# Reading an antibody interface on a YciI family protein

The starting design is an antibody Fv set against a helical face of a YciI family protein from an unclassified Sphingobium, and against the arginines beside that face. The target sequence may represent just one domain.

Target: MFIVSLHYIVDLPTVDSHMDAHVAWLKAGLADGWLLVAGRKVPRDGGILIARGVKADIEAKVATDPFVLNGVAEVTLTQFNPSFVADGLEFLKT

Starting Fv: VH: QVQLVQSGAEVKKPGASVKVSCKASGYTFTEYYMQWVRQAPGQGLEWMGEIYPKSGDTEYTENFKDRVTMTRDTSTSTVYMELSSLRSEDTAVYYCARTLYEGDSGGGFYVWGQGTLVTVSS VL: DIQMTQSPSSLSASVGDRVTITCGASENFIFDLNWYQQKPGKAPKLLIYGINNLADGVPSRFSGSGSGTDFTLTISSLQPEDFATYYCQNDDYKYHTFGQGTKVEIK

Predicted structure:
């Protein structure tokens, strides 16, 4: 699994001017099943995605984020093994 | 200390316009969105729109976009909300509010003005 | 357009009671949620921002929780000064829509 950390490199009004496209991209990722969680950081200097799949595929998906394409955010990708999961989340181990 | 001070109560006739001021102090005026919220007597809160004082950029709700204009004067650290073509339904307390974080239109409306009662009666 | 539906519209409770107010959103993507307290004749006061973060000076008996479309404000032990109307608010880059309010009355 992956933590995708987005760090904003422009001011928030500029981030928000790209948000419609980013939200459409997030909704597509949730519908396709590779994106599990998306949320904003506190304080709001970026966002966090939780993703599942093969590393190369996740890298390719993230490269299509409108925030990445338009120079709004920088990405840090952290891979982890979900060795411990809550009840009802066992599917994350497959 | 961060403070928002609004202009005094107004009584208007239907079809007139009203311009409410909101003077900011104690922070960097241009760096925070200013929000406008109204509350009719006995009713809930209604978000009207926002202005970013650095750029002057505004966003209004569909209900108000044809009748509301928000402006600012950076030399006096003041935001203005003008509502035209007043109806009796526009009788409300009008609040300005500053957002919690710089450059963020969200994150909570943290500092509120005291409110301005606008009464529209024939 | 995002709709915020609060429940209940009003409630009565005793000092010391645990009080729970709910807020349902019509969409579940990208939303943060704020809570406000308003006493008669006063401006609203921010209680909670970003679902579960207490604003400065807010007592720890207030807490927020929730995910997706379902959000909750909890007062763990109701105090006499908590008699007020409470509003949730959708908080994203587009919409700052308030719920209709929940009036909390002390028995």
């Amino acid at each position: 699994m992956f933590i995708v950390s987005l760090h904003y490199i422009v001011d928030l009004p500029t981030v928000d001017s790209h948000m419609d496209a980013h939200v459409a991209w997030l909704k597509a990722g949730l519908a396709d099943g590779w994106l599990l969680v998306a949320g904003r950081k506190v304080p709001r200097d970026g966002g966090i995605l939780i993703a599942r799949g093969v590393k190369a595929d996740i890298e390719a998906k993230v490269a299509t984020d409108p925030f990445v394409l338009n120079g709004v955010a920088e990405v840090t990708l952290t891979q982890f093994n979900p060795s411990f999961v809550a009840d009802g989340l066992e599917f994350l181990k497959t | 200390q961060v403070q928002l001070v609004q202009s005094g109560a107004e009584v208007k006739k239907p079809g007139a316009s009203v311009k409410v001021s909101c003077k900011a102090s104690g922070y960097t005026f241009t760096e925070y969105y200013m929000q406008w919220v109204r509350q009719a007597p006995g009713q809930g809160l209604e978000w009207m729109g926002e202005i970013y004082p650095k750029s002057g950029d505004t966003e209004y709700t569909e209900n108000f976009k044809d009748r509301v204009t928000m402006t600012r004067d950076t030399s006096t650290s003041t935001v203005y909300m003008e509502l035209s073509s007043l109806r009796s339904e526009d009788t409300a307390v009008y609040y300005c509010a500053r957002t919690l974080y710089e450059g963020d239109s969200g994150g909570g409306f943290y500092v509120w003005g005291q409110g301005t009662l606008v009464t529209v009666s024939s | 357009d995002i709709q915020m539906t609060q429940s209940p519209s009003s409630l009565s409770a005793s000092v010391g009671d645990r009080v729970t107010i709910t807020c349902g959103a019509s969409e579940n993507f990208i939303f943060d949620l704020n809570w406000y307290q308003q006493k008669p004749g006063k401006a609203p006061k921010l209680l909670i921002y970003g679902i579960n973060n207490l604003a400065d000076g807010v007592p720890s008996r207030f807490s927020g929780s929730g995910s997706g479309t379902d959000f909750t404000l909890t007062i763990s032990s109701l105090q006499p000064e908590d008699f007020a109307t409470y509003y949730c608010q959708n908080d994203d880059y587009k919409y700052h829509t308030f719920g209709q309010g929940t009036k909390v009355e002390i028995k």

Nothing here has been tested at the bench: the structures and all effects on binding are model predictions. H: and L: mark the antibody's heavy and light chains, each numbered sequentially, and residues without a prefix are the target's.

H:Tyr33 and H:Tyr52 rest against Pro13. In CDR-H3, H:Asp104 touches Leu12 and forms a salt bridge with Arg44, while lying near the like-charged Asp16. L:Tyr93 stretches across Asp16, Met19, Asp20 and Val23, hydrogen-bonding to Asp20, which also pairs with L:Lys94. L:Phe29 covers Lys27 and Leu30, and L:Asp32 pairs with Arg40.

## Around Arg40 and Lys27

L:D91Y comes out behind the starting design in the prediction. Aspartate and tyrosine both only graze Arg40, but the neighbors shift: L:Phe29 trades Leu30 for Val23, L:Tyr93 loses Asp16, and H:Asp104 no longer sits near Asp16. The ring may disturb the surrounding loops without adding a useful contact.

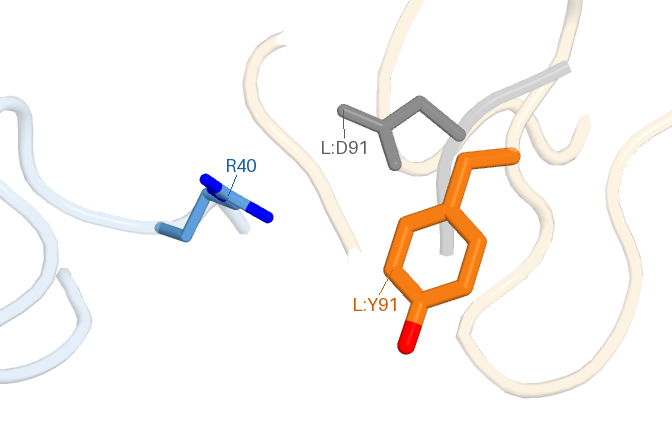
L:D91Y beside Arg40, with the old side chain gray, the new one orange and target residues blue. These views use one predicted model apiece and draw its polar contacts as dashes; the text goes by what most predictions agree on, which may be fewer bonds.

L:F29S is predicted to be neutral, so the starting design remains the current lead. The phenylalanine lies against Lys27 and Leu30, whereas serine just brushes Lys27. That ring apparently contributes little.

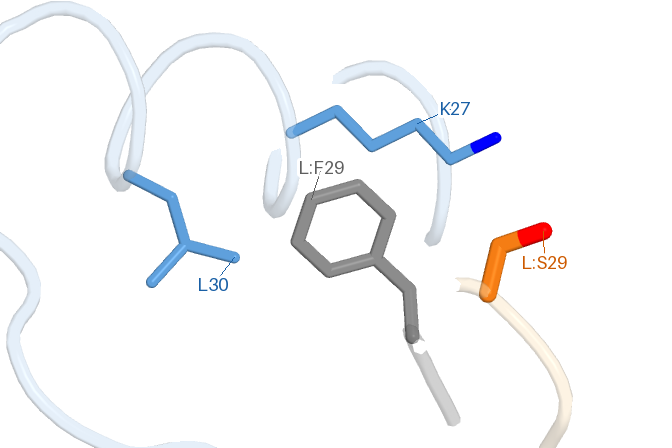
L:F29S with Lys27 and Leu30.

With H:G107E, the calculation again sees no real change. Glutamate makes a salt bridge to Arg40 where glycine had no lasting contact. Arg40 already has L:Asp32 as a partner, and another acid may barely repay the cost of shedding water.

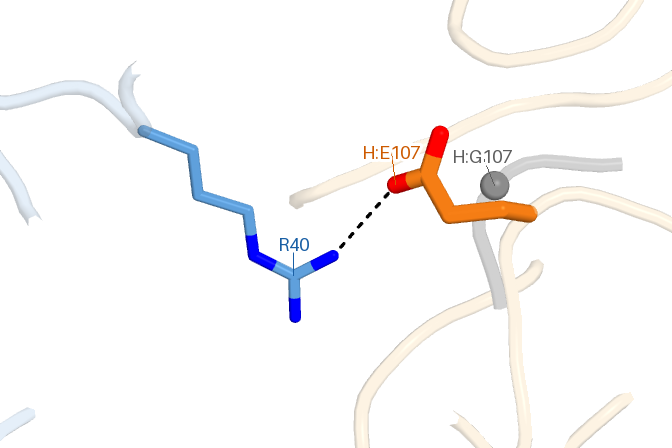
H:G107E and Arg40.

H:G106M/H:G107S/L:F29V is favored by the calculation and becomes the current lead. Methionine lies against Arg40 and Arg44, which glycine did not steadily reach, while H:Ser107 and L:Val29 stay clear of the target. L:Tyr93 lets go of Val23, and H:Asp104 is no longer close to Asp16. A flexible hydrophobic side chain suits the aliphatic stems of arginines, making methionine a plausible contributor, but the mutations are not tested separately.

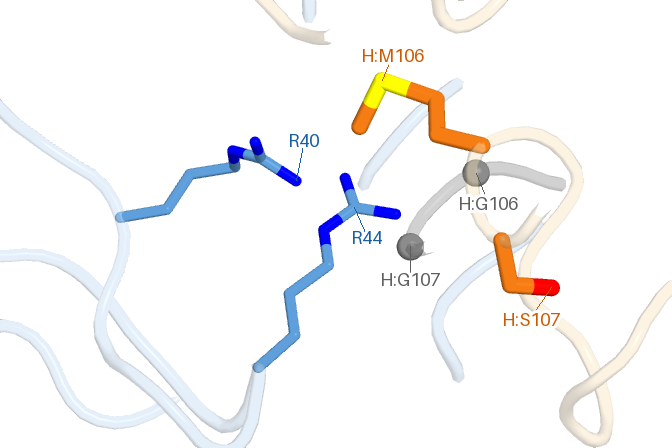
H:G106M and H:G107S near Arg40 and Arg44.

## The Leu12 and Pro13 patch

H:Y33V is predicted to be deleterious. Tyrosine meets Pro13, and the shorter valine makes no stable target contact. Aromatic faces stack well on proline rings, which probably explains the loss.

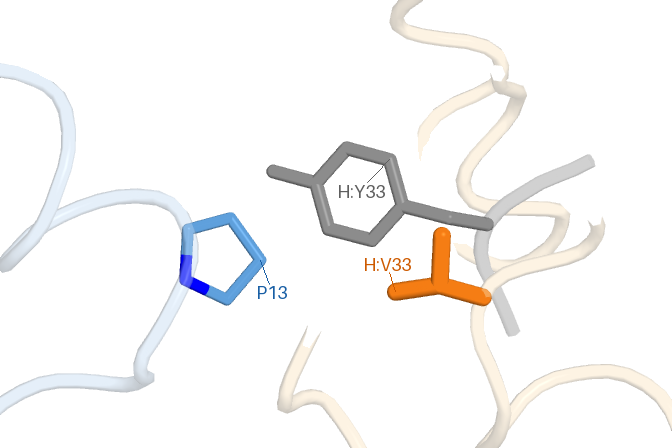
H:Y33V next to Pro13.

H:T99P/H:G103S/L:I30L comes out about level and is not kept. H:Ser103 settles against Pro13, where glycine only skimmed Leu12 and Pro13. Position H:99 stays off the target, and L:Leu30 adds a faint touch on Val23 to isoleucine's faint touch on Lys27.

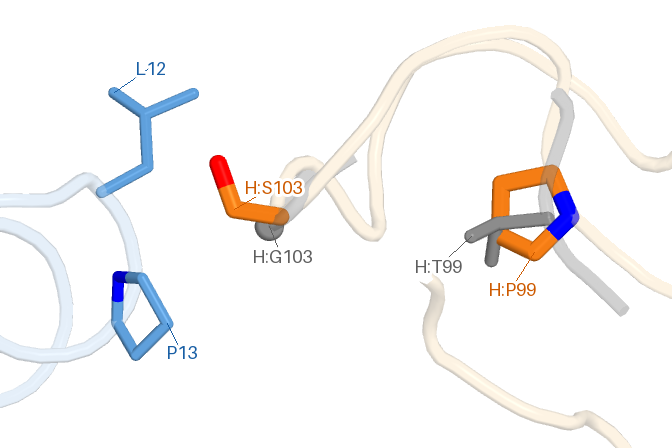
H:G103S and H:T99P, with Leu12 and Pro13.

## CDR-H3 and the light-chain loops

The calculation strongly disfavors H:D104K/L:Y93R. The current lead has H:Asp104 on Leu12 and Arg44, and L:Tyr93 on Asp16, Met19 and Asp20, with hydrogen bonds to Asp20 that include its backbone. The candidate cannot be placed reliably, so its contacts are unknown. Lysine could repel Arg44 and arginine lacks tyrosine's ring, so either might be responsible.

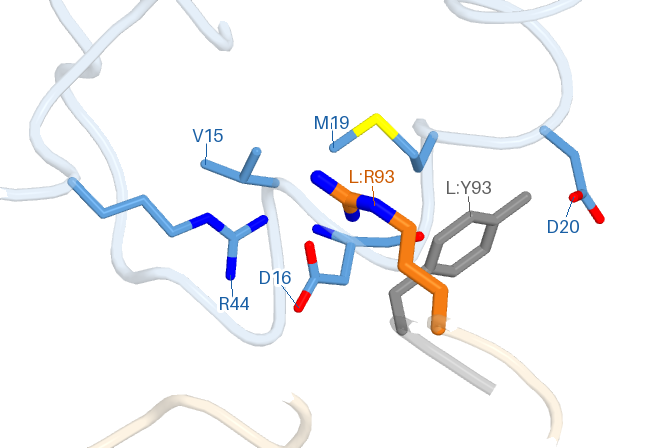
L:Y93R laid onto the earlier design's pose, with Val15, Asp16, Met19, Asp20 and Arg44.

H:Y33M/L:F31N falls far behind in the prediction. Methionine, like valine, loses the Pro13 contact. Asparagine gives up phenylalanine's packing against Met19 for a hydrogen bond to Arg40. The polar contact seems a poor exchange for the lost aromatic surfaces, though their shares cannot be separated.

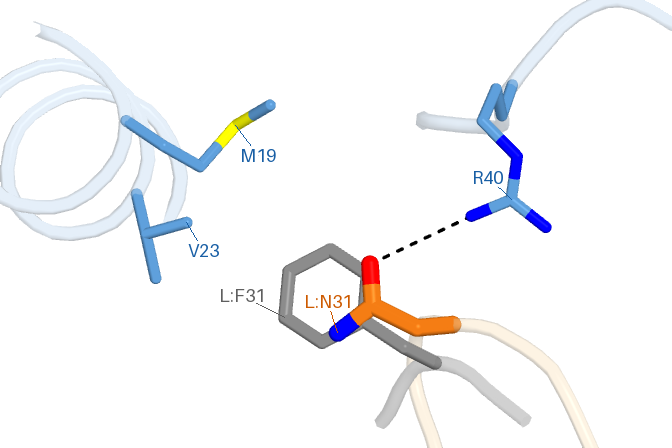
L:F31N among Met19, Val23 and Arg40.

For H:D104W/L:F31W, the predicted effect is severely deleterious. The model finds no dependable binding arrangement. Tryptophan cannot reproduce the salt bridge from H:Asp104 to Arg44, and a larger ring at L:31 might crowd Met19.

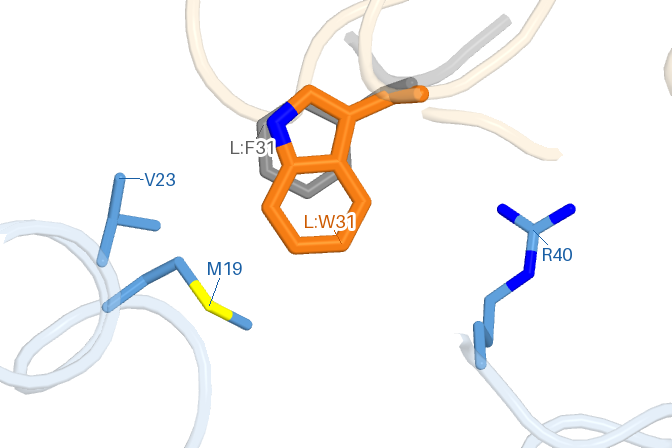
L:F31W with Met19, Val23 and Arg40.

H:D104W/L:I30W is also heavily disfavored by the calculation, again with an uncertain placement. The isoleucine it replaces hardly reaches Lys27. Since this candidate and the previous one both remove H:Asp104, suspicion falls there, and little can be concluded about L:Trp30.

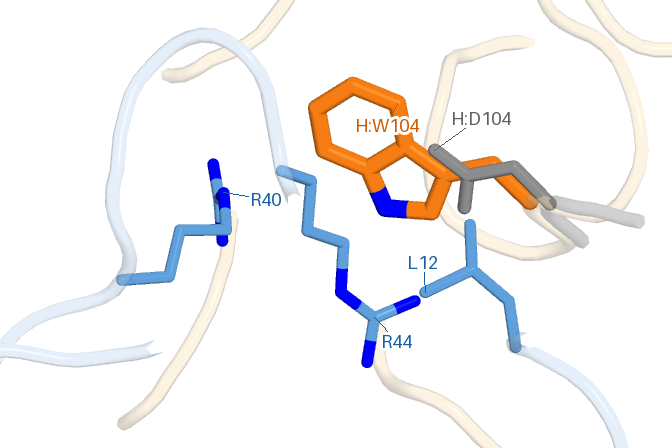
H:D104W beside Leu12, Arg40 and Arg44.

## Along the helix from Leu12 to Asp20

H:G103Y comes out far behind in the prediction. Tyrosine presses on Leu12, where glycine lightly touched Leu12 and Pro13, but L:Tyr93 loses its packing against Asp20. A rigid ring here may shift the Fv enough to weaken a contact on the other chain.

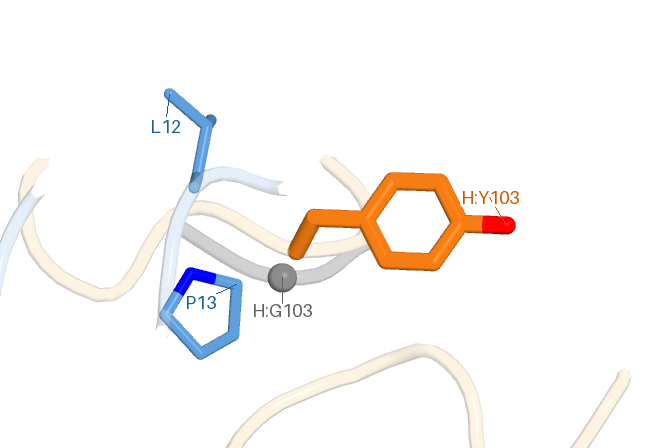
H:G103Y with Leu12 and Pro13.

H:G103L/L:Y93L is predicted to be strongly deleterious. H:Leu103 contacts Leu12 and Pro13 more firmly than glycine, while H:Tyr33 loses Pro13. L:Leu93 keeps Asp16 and Met19 but drops Asp20, including the hydrogen bonds. Either loss could matter, and lying against Leu12 is a feature that leucine and tyrosine at H:103 share.

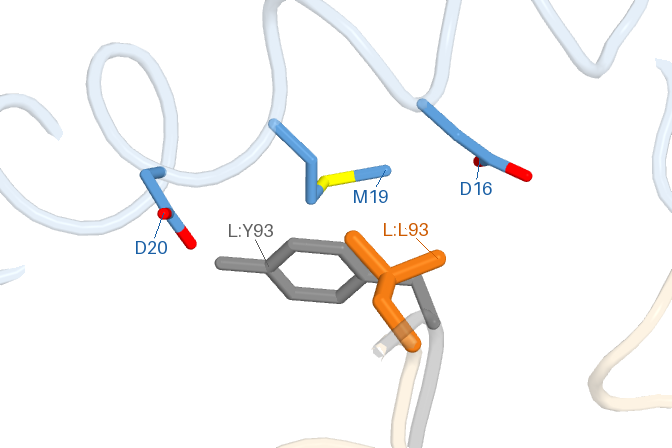
L:Y93L over Asp16, Met19 and Asp20.

H:S105K is predicted to be beneficial and is carried forward as the current lead. Serine scarcely reaches Asp16, whereas lysine lies against it. No salt bridge appears, but a longer, positive side chain plausibly suits this acidic spot, especially with H:Asp104 next door.

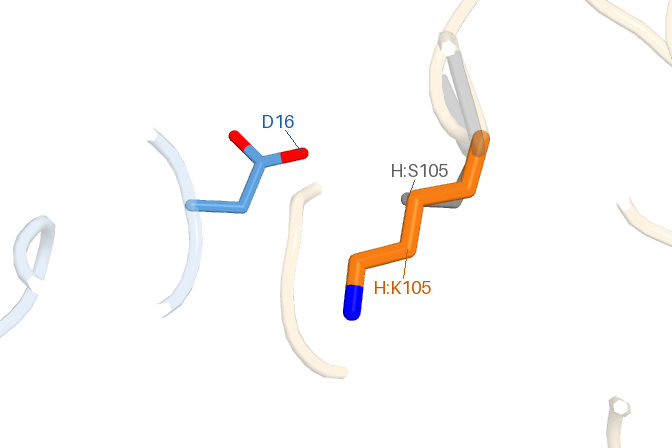
H:S105K and Asp16.

The calculation disfavors H:D104Q by a wide margin. Glutamine retains the Leu12 contact but loses the salt bridge to Arg44. This single mutation is the clearest evidence that the negative charge matters, and it fits the lysine and tryptophan results.

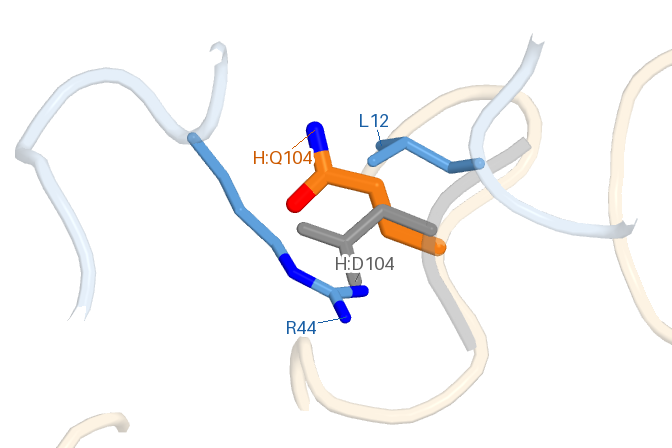
H:D104Q with Leu12 and Arg44.

## Pro13, Lys27 and the charged residues between the chains

H:G103K/L:I30W comes out ahead in the prediction and takes over as the current lead. Lysine rests on Pro13 without settling onto Leu12, much as serine did, and its flexibility may let it fit where tyrosine did not. Tryptophan turns a glancing touch on Lys27 into packing against Lys27 and Leu30, and L:Tyr93 regains Val23. Neither mutation can claim the gain alone, but L:Trp30 is evidently tolerated in this candidate, which keeps H:Asp104.

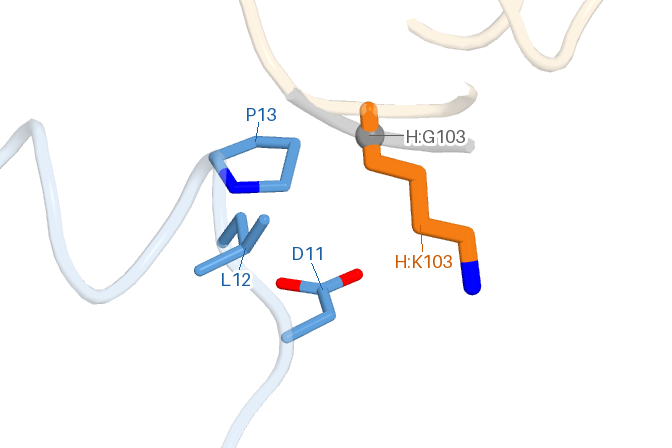
H:G103K near Asp11, Leu12 and Pro13.

H:D104F/L:D32R/L:Y93R is sharply disfavored by the calculation, which yields no trustworthy complex. The mutations remove the acids paired with Arg44 and Arg40, along with the tyrosine bonded to Asp20. Arginine at L:32 could also repel Arg40, but losing H:Asp104 may be damaging enough by itself.

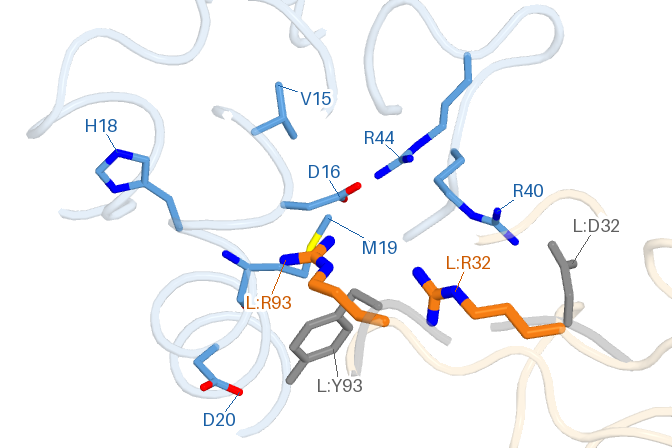
L:Y93R and L:D32R laid onto the earlier design's pose, with Val15, Asp16, His18, Met19, Asp20, Arg40 and Arg44.

## What the target asks of a binder

The best design carries H:G103K/H:S105K/H:G106M/H:G107S/L:F29V/L:I30W. It comes out far ahead of the start in the prediction, with a confidently modeled interface.

Best Fv: VH: QVQLVQSGAEVKKPGASVKVSCKASGYTFTEYYMQWVRQAPGQGLEWMGEIYPKSGDTEYTENFKDRVTMTRDTSTSTVYMELSSLRSEDTAVYYCARTLYEKDKMSGFYVWGQGTLVTVSS VL: DIQMTQSPSSLSASVGDRVTITCGASENVWFDLNWYQQKPGKAPKLLIYGINNLADGVPSRFSGSGSGTDFTLTISSLQPEDFATYYCQNDDYKYHTFGQGTKVEIK

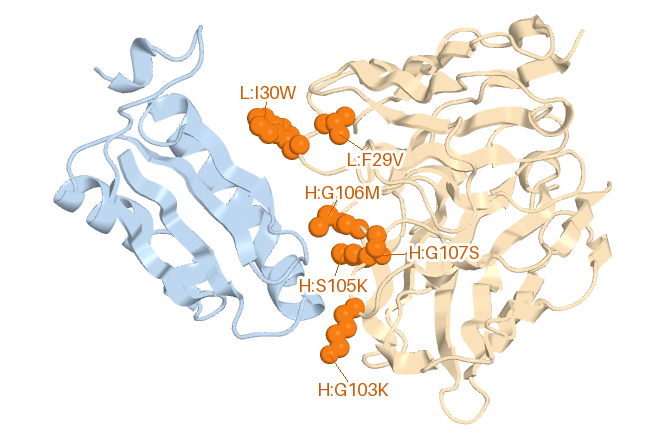
The whole final complex, with the target pale blue, the binder pale orange and side chains that differ from the start as orange spheres.

The predictions most clearly favor an acid at H:104 facing Arg44, an aromatic at H:33 against Pro13, and lysine at H:105 beside Asp16. They also support keeping L:Tyr93 across Met19, Asp20 and Val23, and L:Phe31 against Met19, Val23 and Arg40, although those positions change only alongside others. L:Asp32 pairs with Arg40 but is never tested alone, while H:Tyr52 on Pro13 and L:Lys94 on Asp20 are never varied.

Lysine on Pro13 at H:103 and tryptophan over Lys27 and Leu30 at L:30 are favored as a pair. H:Met106 arrives in a favored group, yet it is not among the best design's steady contacts, so its role remains uncertain.

The calculations argue against removing the charge at H:104, losing the ring at H:33, or placing tyrosine at H:103 or L:91. They also suggest that a new contact is little help when it duplicates an existing salt bridge or loosens the hold on Pro13 or Asp20.